# Mutational analysis of an antibody Fv against serine acetyltransferase

Target, serine acetyltransferase from Bacillota (possibly a single domain): MNSIDSGLSIAHYGLLTIGNCKIGKNCRIQEGVNIGSTSGDIKAATIGDNVFVGTGAKIIGNIKIADNVVIGAGSVVTKSILEEGVTYAGVPARKISNNDSKKFIDSRLID

Starting Fv (VH and VL, each numbered sequentially; residues without a chain label are the target's): VH: EVQLVESGGGLMRPGGSLKLSCAASGFTFSDYDMSWVRQTPEKRLEWVAYIYYDGDEKYYADTEKGRFTISRDNAKNTLYLQLSSLKIEDTAMYYCVRGDQDFPDFDYWGQGTSVTVSS VL: DIKMTQSPSSMYASLGERVTFTCKASQDISDFVSWFQQRPGKSPKTLIYRASNLMDGVPSRFSGSGSGQDYSLTISSLEYEDMGVYFCLQNYSVPFTFGGGTKLELK

Modelled complex:
């Protein structure tokens, strides 16, 4: 059963697959994103508040994503991201900067 | 059964260095994230460091960079904590703690190894 | 940093009594709370993870509850071996932080 708090914005119509996960407030998830569990597990990720997930990213497993995180386009996240307000990208995703999600979330509010 | 046995503690002077070890058994060590937690003489618990199951990424409580380094040797089932530039306030019982496989939970604790820093 | 507040620092209870420990987080931590028991001279032992899940081997008289910022650990009927100090921890985000602990003493 999914739990999605207020403020979720899905930027594009396209294939979006969201498994048994929890998504916090004010998240922005672009097209082609997959949030799913691994084999043998029913729960998918617990995603905090104000998280930006770039187009085509995969968030796989029963993992935790901290608040204010940016997940770069096309990234594959298979481990928890425990530090708030950082940017992860790549396959597998790794921290690439201390930039938070504010610009991405605030731009949604401008629209 | 899960067992975590810390060693390497002792009495040190300020500025010194010490390497703590934690021998793990009773589980597949390379599947689990690990942490070090210390307990001060005032009995407060303080998280010190966290390392992913494969050693890929690490987190530290002390943002005063570089004094402590967490590492692991999955072939030897051993977790390490290198303490450098020791201060009196580093005096504590240091515990090895296992994280839950997919989450940074603290599910099993070792018996601890004592570090005392005094002049 | 997320602050975890446990108050009071000690409490007294009689055998068989229902005892409740409280822990307040400085922000919503979405059930990322663990509870630990430390008996005198021993290392901490994990009782509860993710707010309400009992670790294997923990007696069923222990339970965890709460949500958001406010969390509780309850002993339904106090036994002598339950004496010690109880700590909460948030593992929502680094740095992970513990509460100051509540010492449980026999009345």
């Amino acid at each position: 059963m999914n739990s999605i708090d207020s403020g979720l914005s899905i930027a594009h119509y396209g294939l979006l697959t969201i498994g048994n996960c929890k998504i916090g407030k004010n998240c922005r998830i672009q097209e082609g994103v997959n949030i799913g569990s691994t084999s043998g597990d029913i729960k998918a990720a617990t995603i905090g508040d104000n998280v930006f997930v770039g187009t085509g990213a995969k968030i796989i497993g029963n993992i935790k994503i901290a608040d204010n995180v940016v997940i770069g386009a096309g990234s594959v996240v298979t481990k928890s991201i425990l530090e708030e307000g950082v940017t992860y990208a790549g396959v597998p995703a790794r921290k690439i900067s201390n930039n938070d999600s504010k610009k991405f979330i605030d731009s949604r509010l401008i629209d | 059964e899960v067992q975590l046995v810390e060693s390497g503690g002792g009495l040190m002077r300020p500025g010194g260095s010490l390497k703590l070890s934690c021998a793990a058994s009773g589980f597949t060590f390379s599947d689990y994230d690990m942490s070090w937690v210390r307990q001060t003489p005032e009995k407060r618990l303080e998280w010190v460091a966290y390392i992913y199951y494969d050693g890929d990424e690490k987190y530290y409580a002390d943002t005063e960079k570089g004094r402590f380094t967490i590492s692991r040797d999955n072939a030897k089932n051993t977790l390490y904590l290198q303490l450098s530039s020791l201060k009196i306030e580093d005096t504590a019982m240091y515990y090895c703690v296992r994280g839950d496989q997919d989450f940074p939970d603290f599910d099993y604790w070792g018996q601890g190894t004592s570090v005392t820093v005094s002049s | 940093d997320i602050k975890m507040t446990q108050s009071p620092s000690s409490m007294y209870a009689s055998l068989g009594e229902r005892v409740t420990f409280t822990c307040k987080a400085s922000q919503d931590i979405s059930d990322f709370v663990s509870w630990f028991q430390q008996r005198p001279g021993k290392s901490p032992k994990t009782l509860i993870y993710r707010a309400s899940n009992l670790m294997d081997g923990v007696p069923s008289r222990f339970s965890g509850s709460g949500s958001g910022q406010d969390y509780s650990l309850t002993i339904s009927s106090l036994e002598y071996e339950d004496m010690g100090v109880y700590f909460c921890l948030q593992n929502y985000s680094v740095p992970f932080t513990f509460g100051g602990g509540t010492k449980l003493e026999l009345k």

All structures and binding effects described here were inferred by computation, not observed in experiments.

## 1. VH Y50R+D56L and VL F32I+F96A

In the starting sequence, the first parent, VH Tyr50 rested against Leu82, which VL Phe96 grazed. VH Asp56 formed salt bridges with Lys79 and Arg94, and VL Phe32 lay against Thr46 and Lys64. The predicted binding outlook was strongly negative. No reliable pose emerged, but losing three rings and a complementary charge plausibly removed too much support.

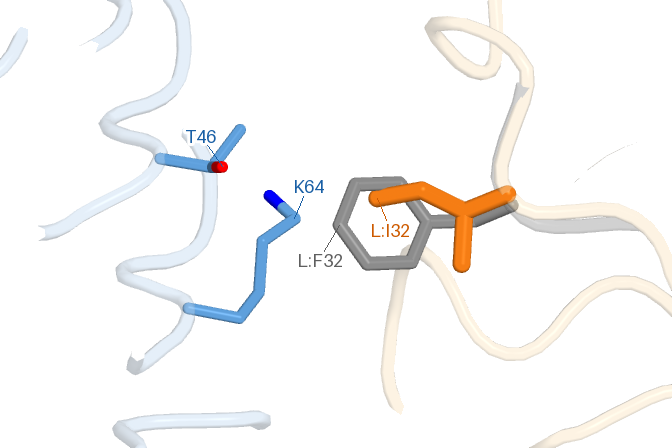
VL F32I with target Thr46 and Lys64, overlaid on the parent pose, with the old side chain gray, the new one orange and target residues blue. These views use one predicted model apiece and draw its polar contacts as dashes; the discussion ignores those that don't recur across predictions.

## 2. VH Y50I+D56T

This variant again replaced the ring beside Leu82 and the acid facing Lys79 and Arg94. It was predicted to bind far less tightly than the parent sequence. Its placement was uncertain, although isoleucine's shorter reach and threonine's lack of charge were both possible causes.

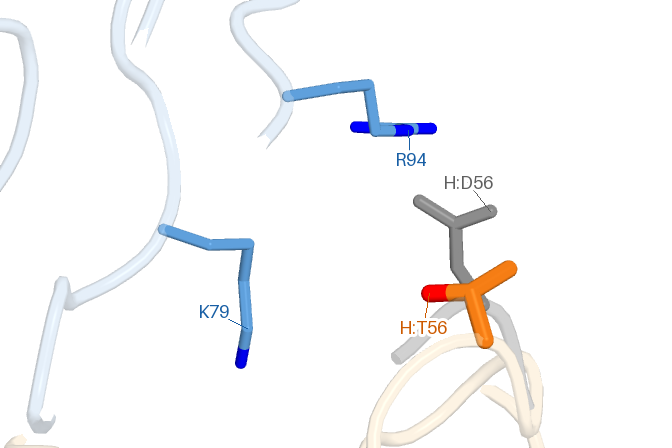
VH D56T with target Lys79 and Arg94.

## 3. VH Y52I+Y59L+F103Y and VL F96M

VH Tyr52 contacted Lys79 and hydrogen-bonded to the Ser80 backbone, while VH Tyr59 covered Leu82 and Glu83 and bonded to Tyr88. VH Phe103 brushed Asn62 and Lys64, and VL Phe96 brushed Leu82. Given these mutations, the variant was expected to fall far short of the parent. No dependable pose was found; aliphatic side chains may have been poor substitutes for the flat rings.

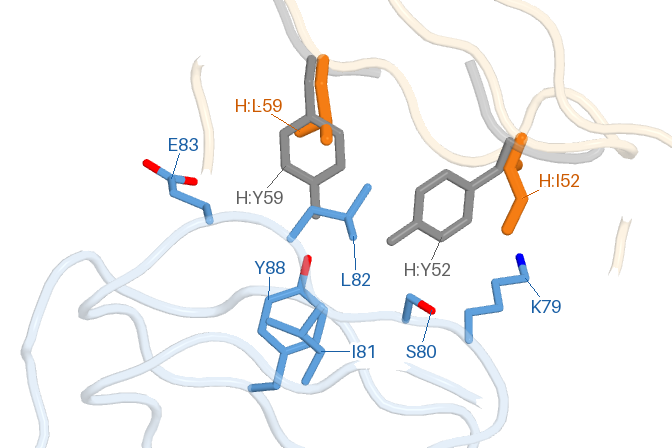
VH Y52I+Y59L, overlaid on the parent pose, with target Lys79 to Glu83 and Tyr88.

## 4. VH Y52F+D102N+F103W and VL F32E

VH Asp102 bonded to Ser80 through its backbone and lay near the like-charged Asp41. VH Tyr52 met Lys79 and Ser80, VH Phe103 skimmed Asn62 and Lys64, and VL Phe32 contacted Thr46 and Lys64. With these mutations, the Fv was predicted to bind better, and it became the parent.

VH Asn102 kept the Ser80 bond, added one to the Thr78 backbone and nestled against Ile63 and Lys79. VH Trp103 spread across Thr46 and Asn62 to Lys64. VH Phe52 contacted Lys79 and Ser80 without the hydrogen bond, while VL Glu32 only grazed Lys64. Relief of charge repulsion and a larger ring probably helped, though no mutation was isolated.

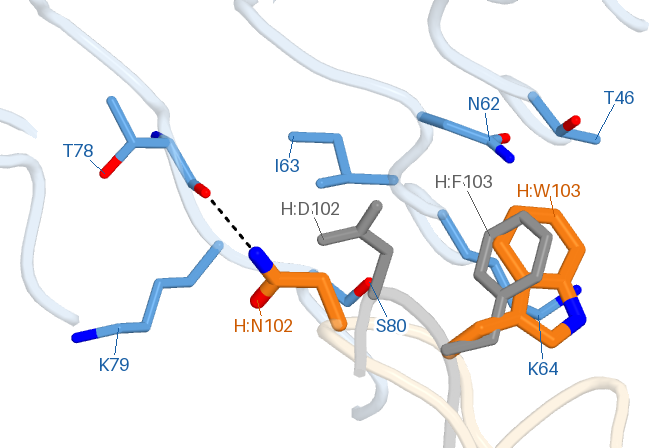
VH D102N+F103W with target Thr46, Asn62 to Lys64 and Thr78 to Ser80.

## 5. VH Y53W+D100N

VH Tyr53 leaned on Lys79, and VH Asp100 had no stable target contact. Judged against the parent, the variant's modelled hold was firmer, and both mutations were carried forward. VH Trp53 stayed on Lys79, VH Asn100 made no lasting contact, and VH Asn102 gained a bond to the Ser80 backbone. Broader coverage of the lysine or a subtly reshaped CDR-H3 could have accounted for the gain.

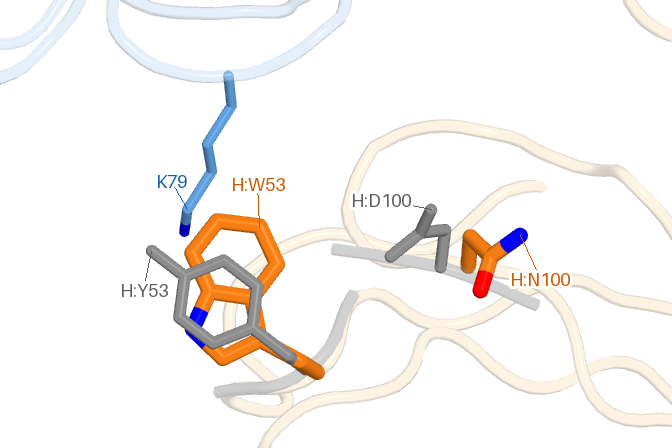
VH Y53W+D100N with target Lys79.

## 6. VL S93F+V94G

VL Ser93 hydrogen-bonded to Glu84, while VL Val94 contacted Leu82 and Glu83 and shared a backbone hydrogen bond with Leu82. The sequence containing these mutations bound more loosely in the prediction. VL Phe93 lay against Ile65 to Asp67 instead, and VL Gly94 kept only the backbone bond. The new contacts apparently did not repay the lost Glu84 bond and valine packing.

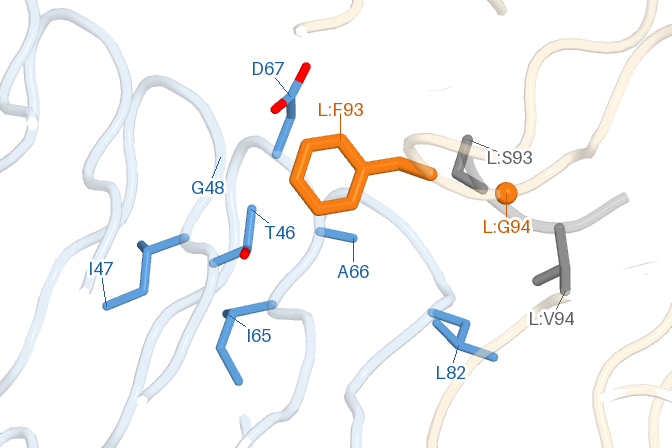
VL S93F+V94G with target Thr46 to Gly48, Ile65 to Asp67 and Leu82.

## 7. VH N102D and VL E32F

In the current parent, VH Asn102 contacted Ile63 and Lys79 and was hydrogen-bonded to Ser80, and VL Glu32 formed a salt bridge with Lys64. The computed outlook for reverting both was strongly unfavorable. VH Asp102 lost those contacts and sat near Asp41, while VL Phe32 returned to Thr46 and Lys64. Renewed repulsion and the missing salt bridge may both have contributed.

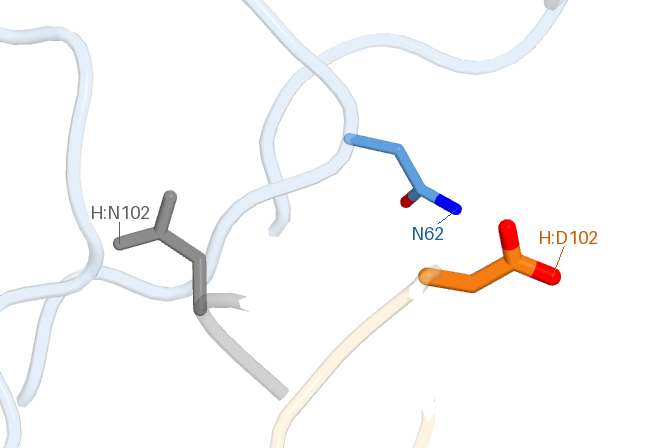
VH N102D with target Asn62, the parent overlaid on the variant pose.

## 8. VH P104E and VL S30A

VH Pro104 sat against Leu82, and VL Ser30 hydrogen-bonded to Lys22. This variant was predicted to bind much less tightly. Neither replacement engaged the target steadily, and VH Asn102 lost its Lys79 contact and some bonding to Ser80. Glutamate probably suited the leucine poorly, and removing proline may have loosened the loop.

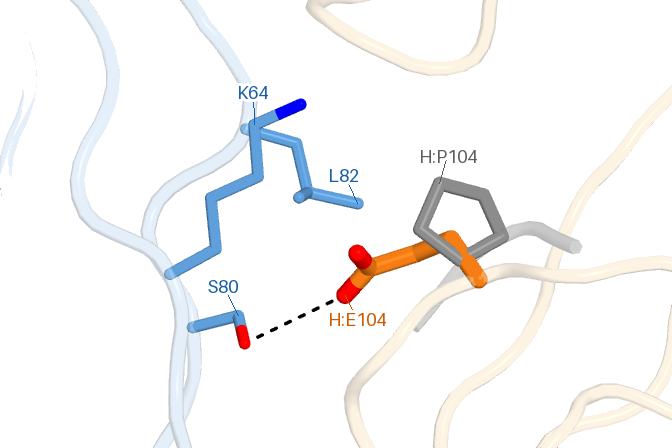
VH P104E with target Lys64, Ser80 and Leu82.

## 9. VH G99D and VL R50Q

Neither VH Gly99 nor VL Arg50 made a persistent target contact. With both replaced, the variant was expected to surpass the parent, and it took over that role. The new residues also lacked steady contacts, while VL Phe96 settled against Leu82 and VH Asn102 left Lys79. The contacts offered no clear explanation, although less positive charge may have suited this lysine-rich surface.

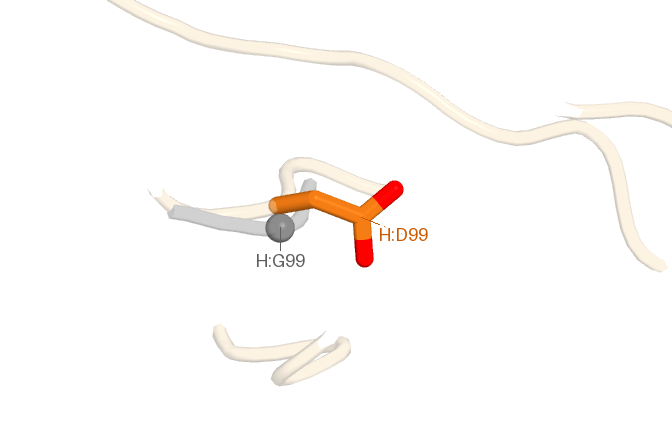
VH G99D, with no target residue near enough to be drawn.

## 10. VH E57D+W103Y

VH Glu57 now only skirted Lys79, Tyr88, Ala93 and Arg94, whereas VH Trp103 covered Thr46 and Lys64 and hydrogen-bonded to Asn62. Given these mutations, the Fv appeared likely to bind far worse. Without a trustworthy pose, loss of the broad indole ring was only a suspected cause.

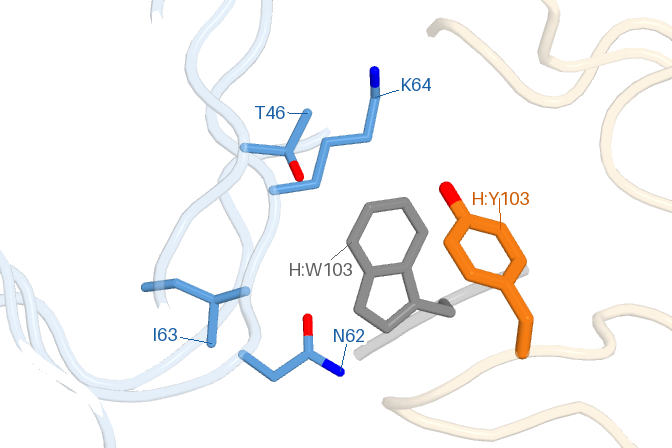
VH W103Y, overlaid on the parent pose, with target Thr46 and Asn62 to Lys64.

## 11. VH F52Y+N102D

VH Phe52 contacted Lys79 and Ser80, and VH Asn102 touched Ile63 and bonded to Ser80. Against the parent, the variant's predicted hold was looser. VH Tyr52 regained its bond to the Ser80 backbone, and VH Asp102 preserved the Ser80 bonds. However, VH Glu57 replaced VH Tyr59 in bonding to Tyr88, and VL lost contacts with Lys22 and Leu82. These shifts, or the cost of partly burying a charge, may have outweighed the added bond.

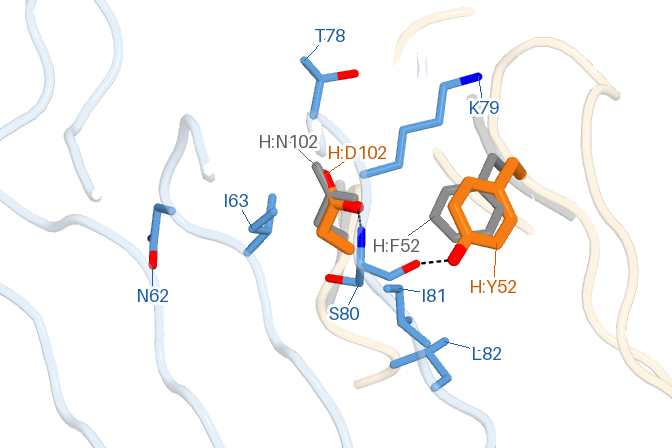
VH F52Y+N102D with target Asn62, Ile63 and Thr78 to Leu82.

## 12. VH N102D and VL V94L

VH Asn102 engaged Ile63 and Ser80, and VL Val94 engaged Leu82 and Glu83. The sequence carrying these mutations was computed to bind more loosely. VH Asp102 kept the asparagine's contacts. VL Leu94 retained the packing but lost the backbone bond to Leu82, and VH Tyr59 lost its bonds to Leu82 and Tyr88. The longer side chain may have disturbed this region, though the added charge could also have mattered.

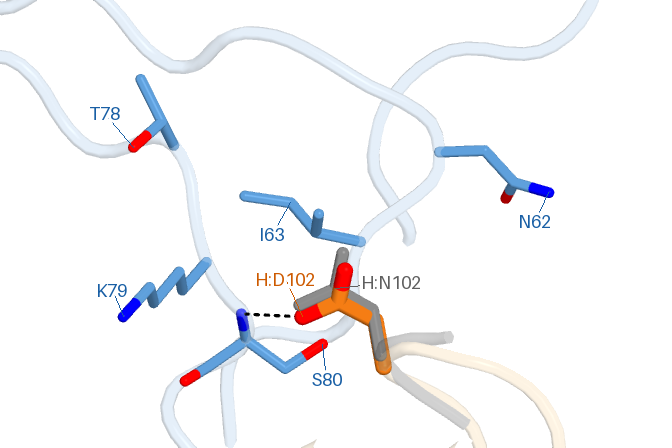
VH N102D with target Asn62, Ile63 and Thr78 to Ser80.

## 13. VH N102D+W103L

These neighbors had held Ile63 and Ser80 (VH Asn102) and Thr46, Asn62 and Lys64 (VH Trp103). The predicted outlook was markedly negative. VH Asp102 kept only its Ile63 contact and its own backbone's bond to Ser80, while VH Leu103 scarcely reached Asn62 and Lys64. Leucine, smaller and without a side-chain hydrogen-bond donor, probably could not replace the indole.

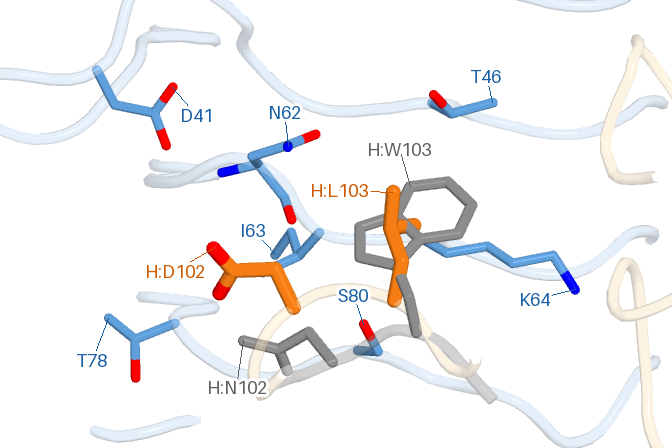
VH N102D+W103L with target Asp41, Thr46, Asn62 to Lys64, Thr78 and Ser80.

## 14. VH E57D+W103L

The lightly engaged VH Glu57 was changed along with VH Trp103, which spanned Thr46, Asn62 and Lys64. The variant was modelled as binding far less tightly. VH Asp57 gained a salt bridge to Lys79, but VH Asp56 lost its own and VH Tyr59 released Tyr88. VH Leu103 merely brushed Asn62. A further large decline without the tryptophan suggested that it mattered, although it was never changed alone.

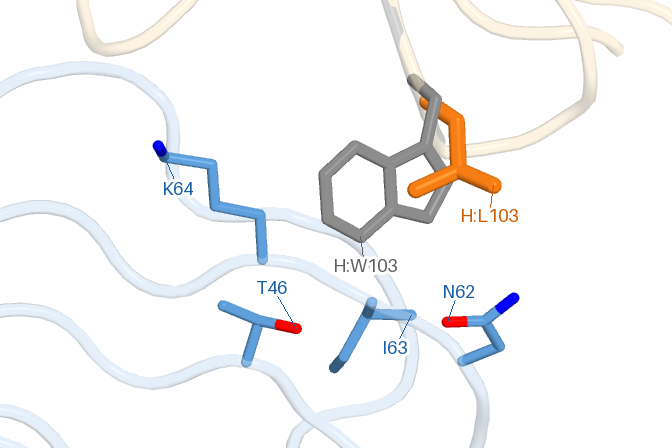
VH W103L with target Thr46 and Asn62 to Lys64.

## 15. VH Y50S+N102V

VH Tyr50 abutted Leu82, and VH Asn102 bonded to Ser80. With these mutations, the variant was expected to fall well below the parent. VH Ser50 made no steady contact, VH Val102 touched Ile63 and Lys64 without bonding to Ser80, and VH Trp103 lost Thr46. The design had apparently given up both hydrophobic cover and polar anchoring.

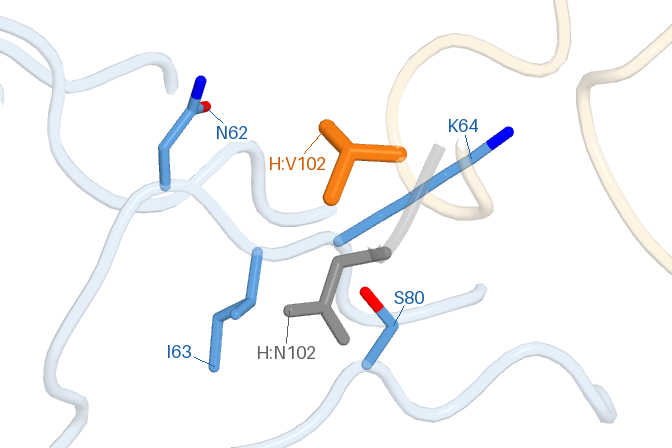
VH N102V with target Asn62 to Lys64 and Ser80, the parent overlaid on the variant pose.

## 16. VH F52H+D54S+Y59T and VL E32Y

VH Phe52 lay against Lys79 and Ser80, and VH Tyr59 bonded to Leu82 and Tyr88. VH Asp54 and VL Glu32 paired with Lys79 and Lys64, respectively. So mutated, the Fv was predicted to bind much worse. No credible pose resulted, perhaps because both lysines lost an acidic partner while the aromatic surface shrank.

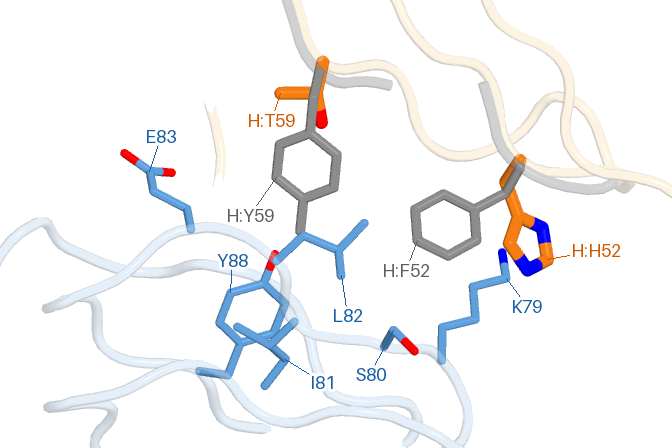
VH F52H+Y59T, overlaid on the parent pose, with target Lys79 to Glu83 and Tyr88.

## 17. VH W53Y and VL S30R

VH Trp53 rested on Lys79, and VL Ser30 bonded to Lys22. The variant's modelled hold was neither appreciably firmer nor looser, and the parent was retained. VH Tyr53 still met Lys79, while VL Arg30 formed salt bridges with Asp5 and Asp49. Either both positions were tolerant or the effects cancelled.

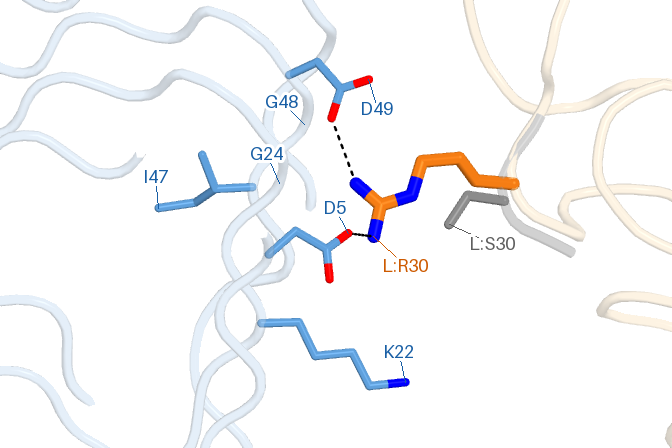
VL S30R with target Asp5, Lys22, Gly24 and Ile47 to Asp49.

## 18. VH F52Q+Y59N and VL Y92H+F96V

VH Phe52 contacted Lys79 and Ser80, VH Tyr59 and VL Phe96 flanked Leu82, and VL Tyr92 bonded to Lys64 and Asp67. The sequence containing these mutations bound far more loosely in the prediction. Its pose was unresolved, but smaller, mostly polar replacements probably could not reproduce the rings' packing.

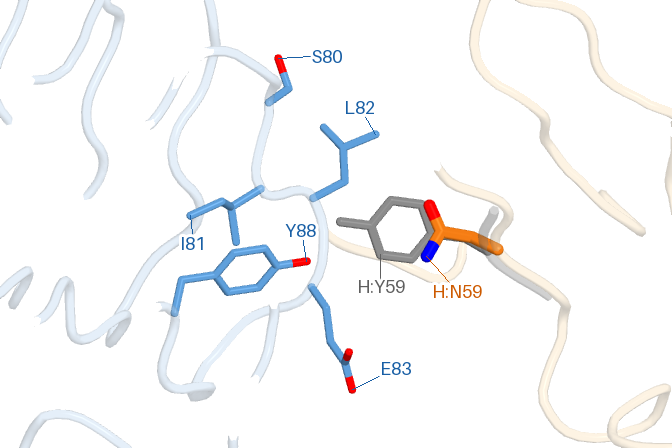
VH Y59N, overlaid on the parent pose, with target Ser80 to Glu83 and Tyr88.

## Final design and target preferences

Variant 9 was the best overall, carrying VH Y52F+Y53W+G99D+D100N+D102N+F103W and VL F32E+R50Q. It was predicted to bind far better than the starting Fv, with a confidently modelled interface.

Final sequence: VH: EVQLVESGGGLMRPGGSLKLSCAASGFTFSDYDMSWVRQTPEKRLEWVAYIFWDGDEKYYADTEKGRFTISRDNAKNTLYLQLSSLKIEDTAMYYCVRDNQNWPDFDYWGQGTSVTVSS VL: DIKMTQSPSSMYASLGERVTFTCKASQDISDEVSWFQQRPGKSPKTLIYQASNLMDGVPSRFSGSGSGQDYSLTISSLEYEDMGVYFCLQNYSVPFTFGGGTKLELK

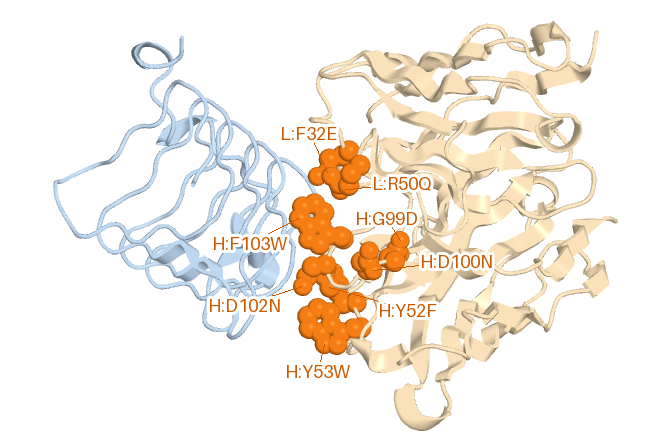
The final complex, with the target pale blue, the binder pale orange and side chains differing from the start as orange spheres.

Although mutations were always tested in groups, the predictions favored a consistent arrangement. Leu82 was enclosed by VH Tyr50, Tyr59 and Pro104 and by VL Val94 and Phe96. Lys79 was met by rings at VH 52 and 53 and acids at VH 54 and 56. In CDR-H3, a neutral amide at VH 102 bonded to Ser80, and tryptophan at VH 103 spanned Thr46, Asn62 and Lys64. VL Glu32 supplied a countercharge for Lys64, while VL Tyr92 and Ser93 bonded to Asp67 and Glu84.

The predictions disfavored variants that shrank the rings at VH 50, 52, 59 or 103, removed the acids facing the lysines, or replaced VH Pro104 or VL Val94. They also disfavored those restoring aspartate at VH 102, even when its hydrogen bonds survived.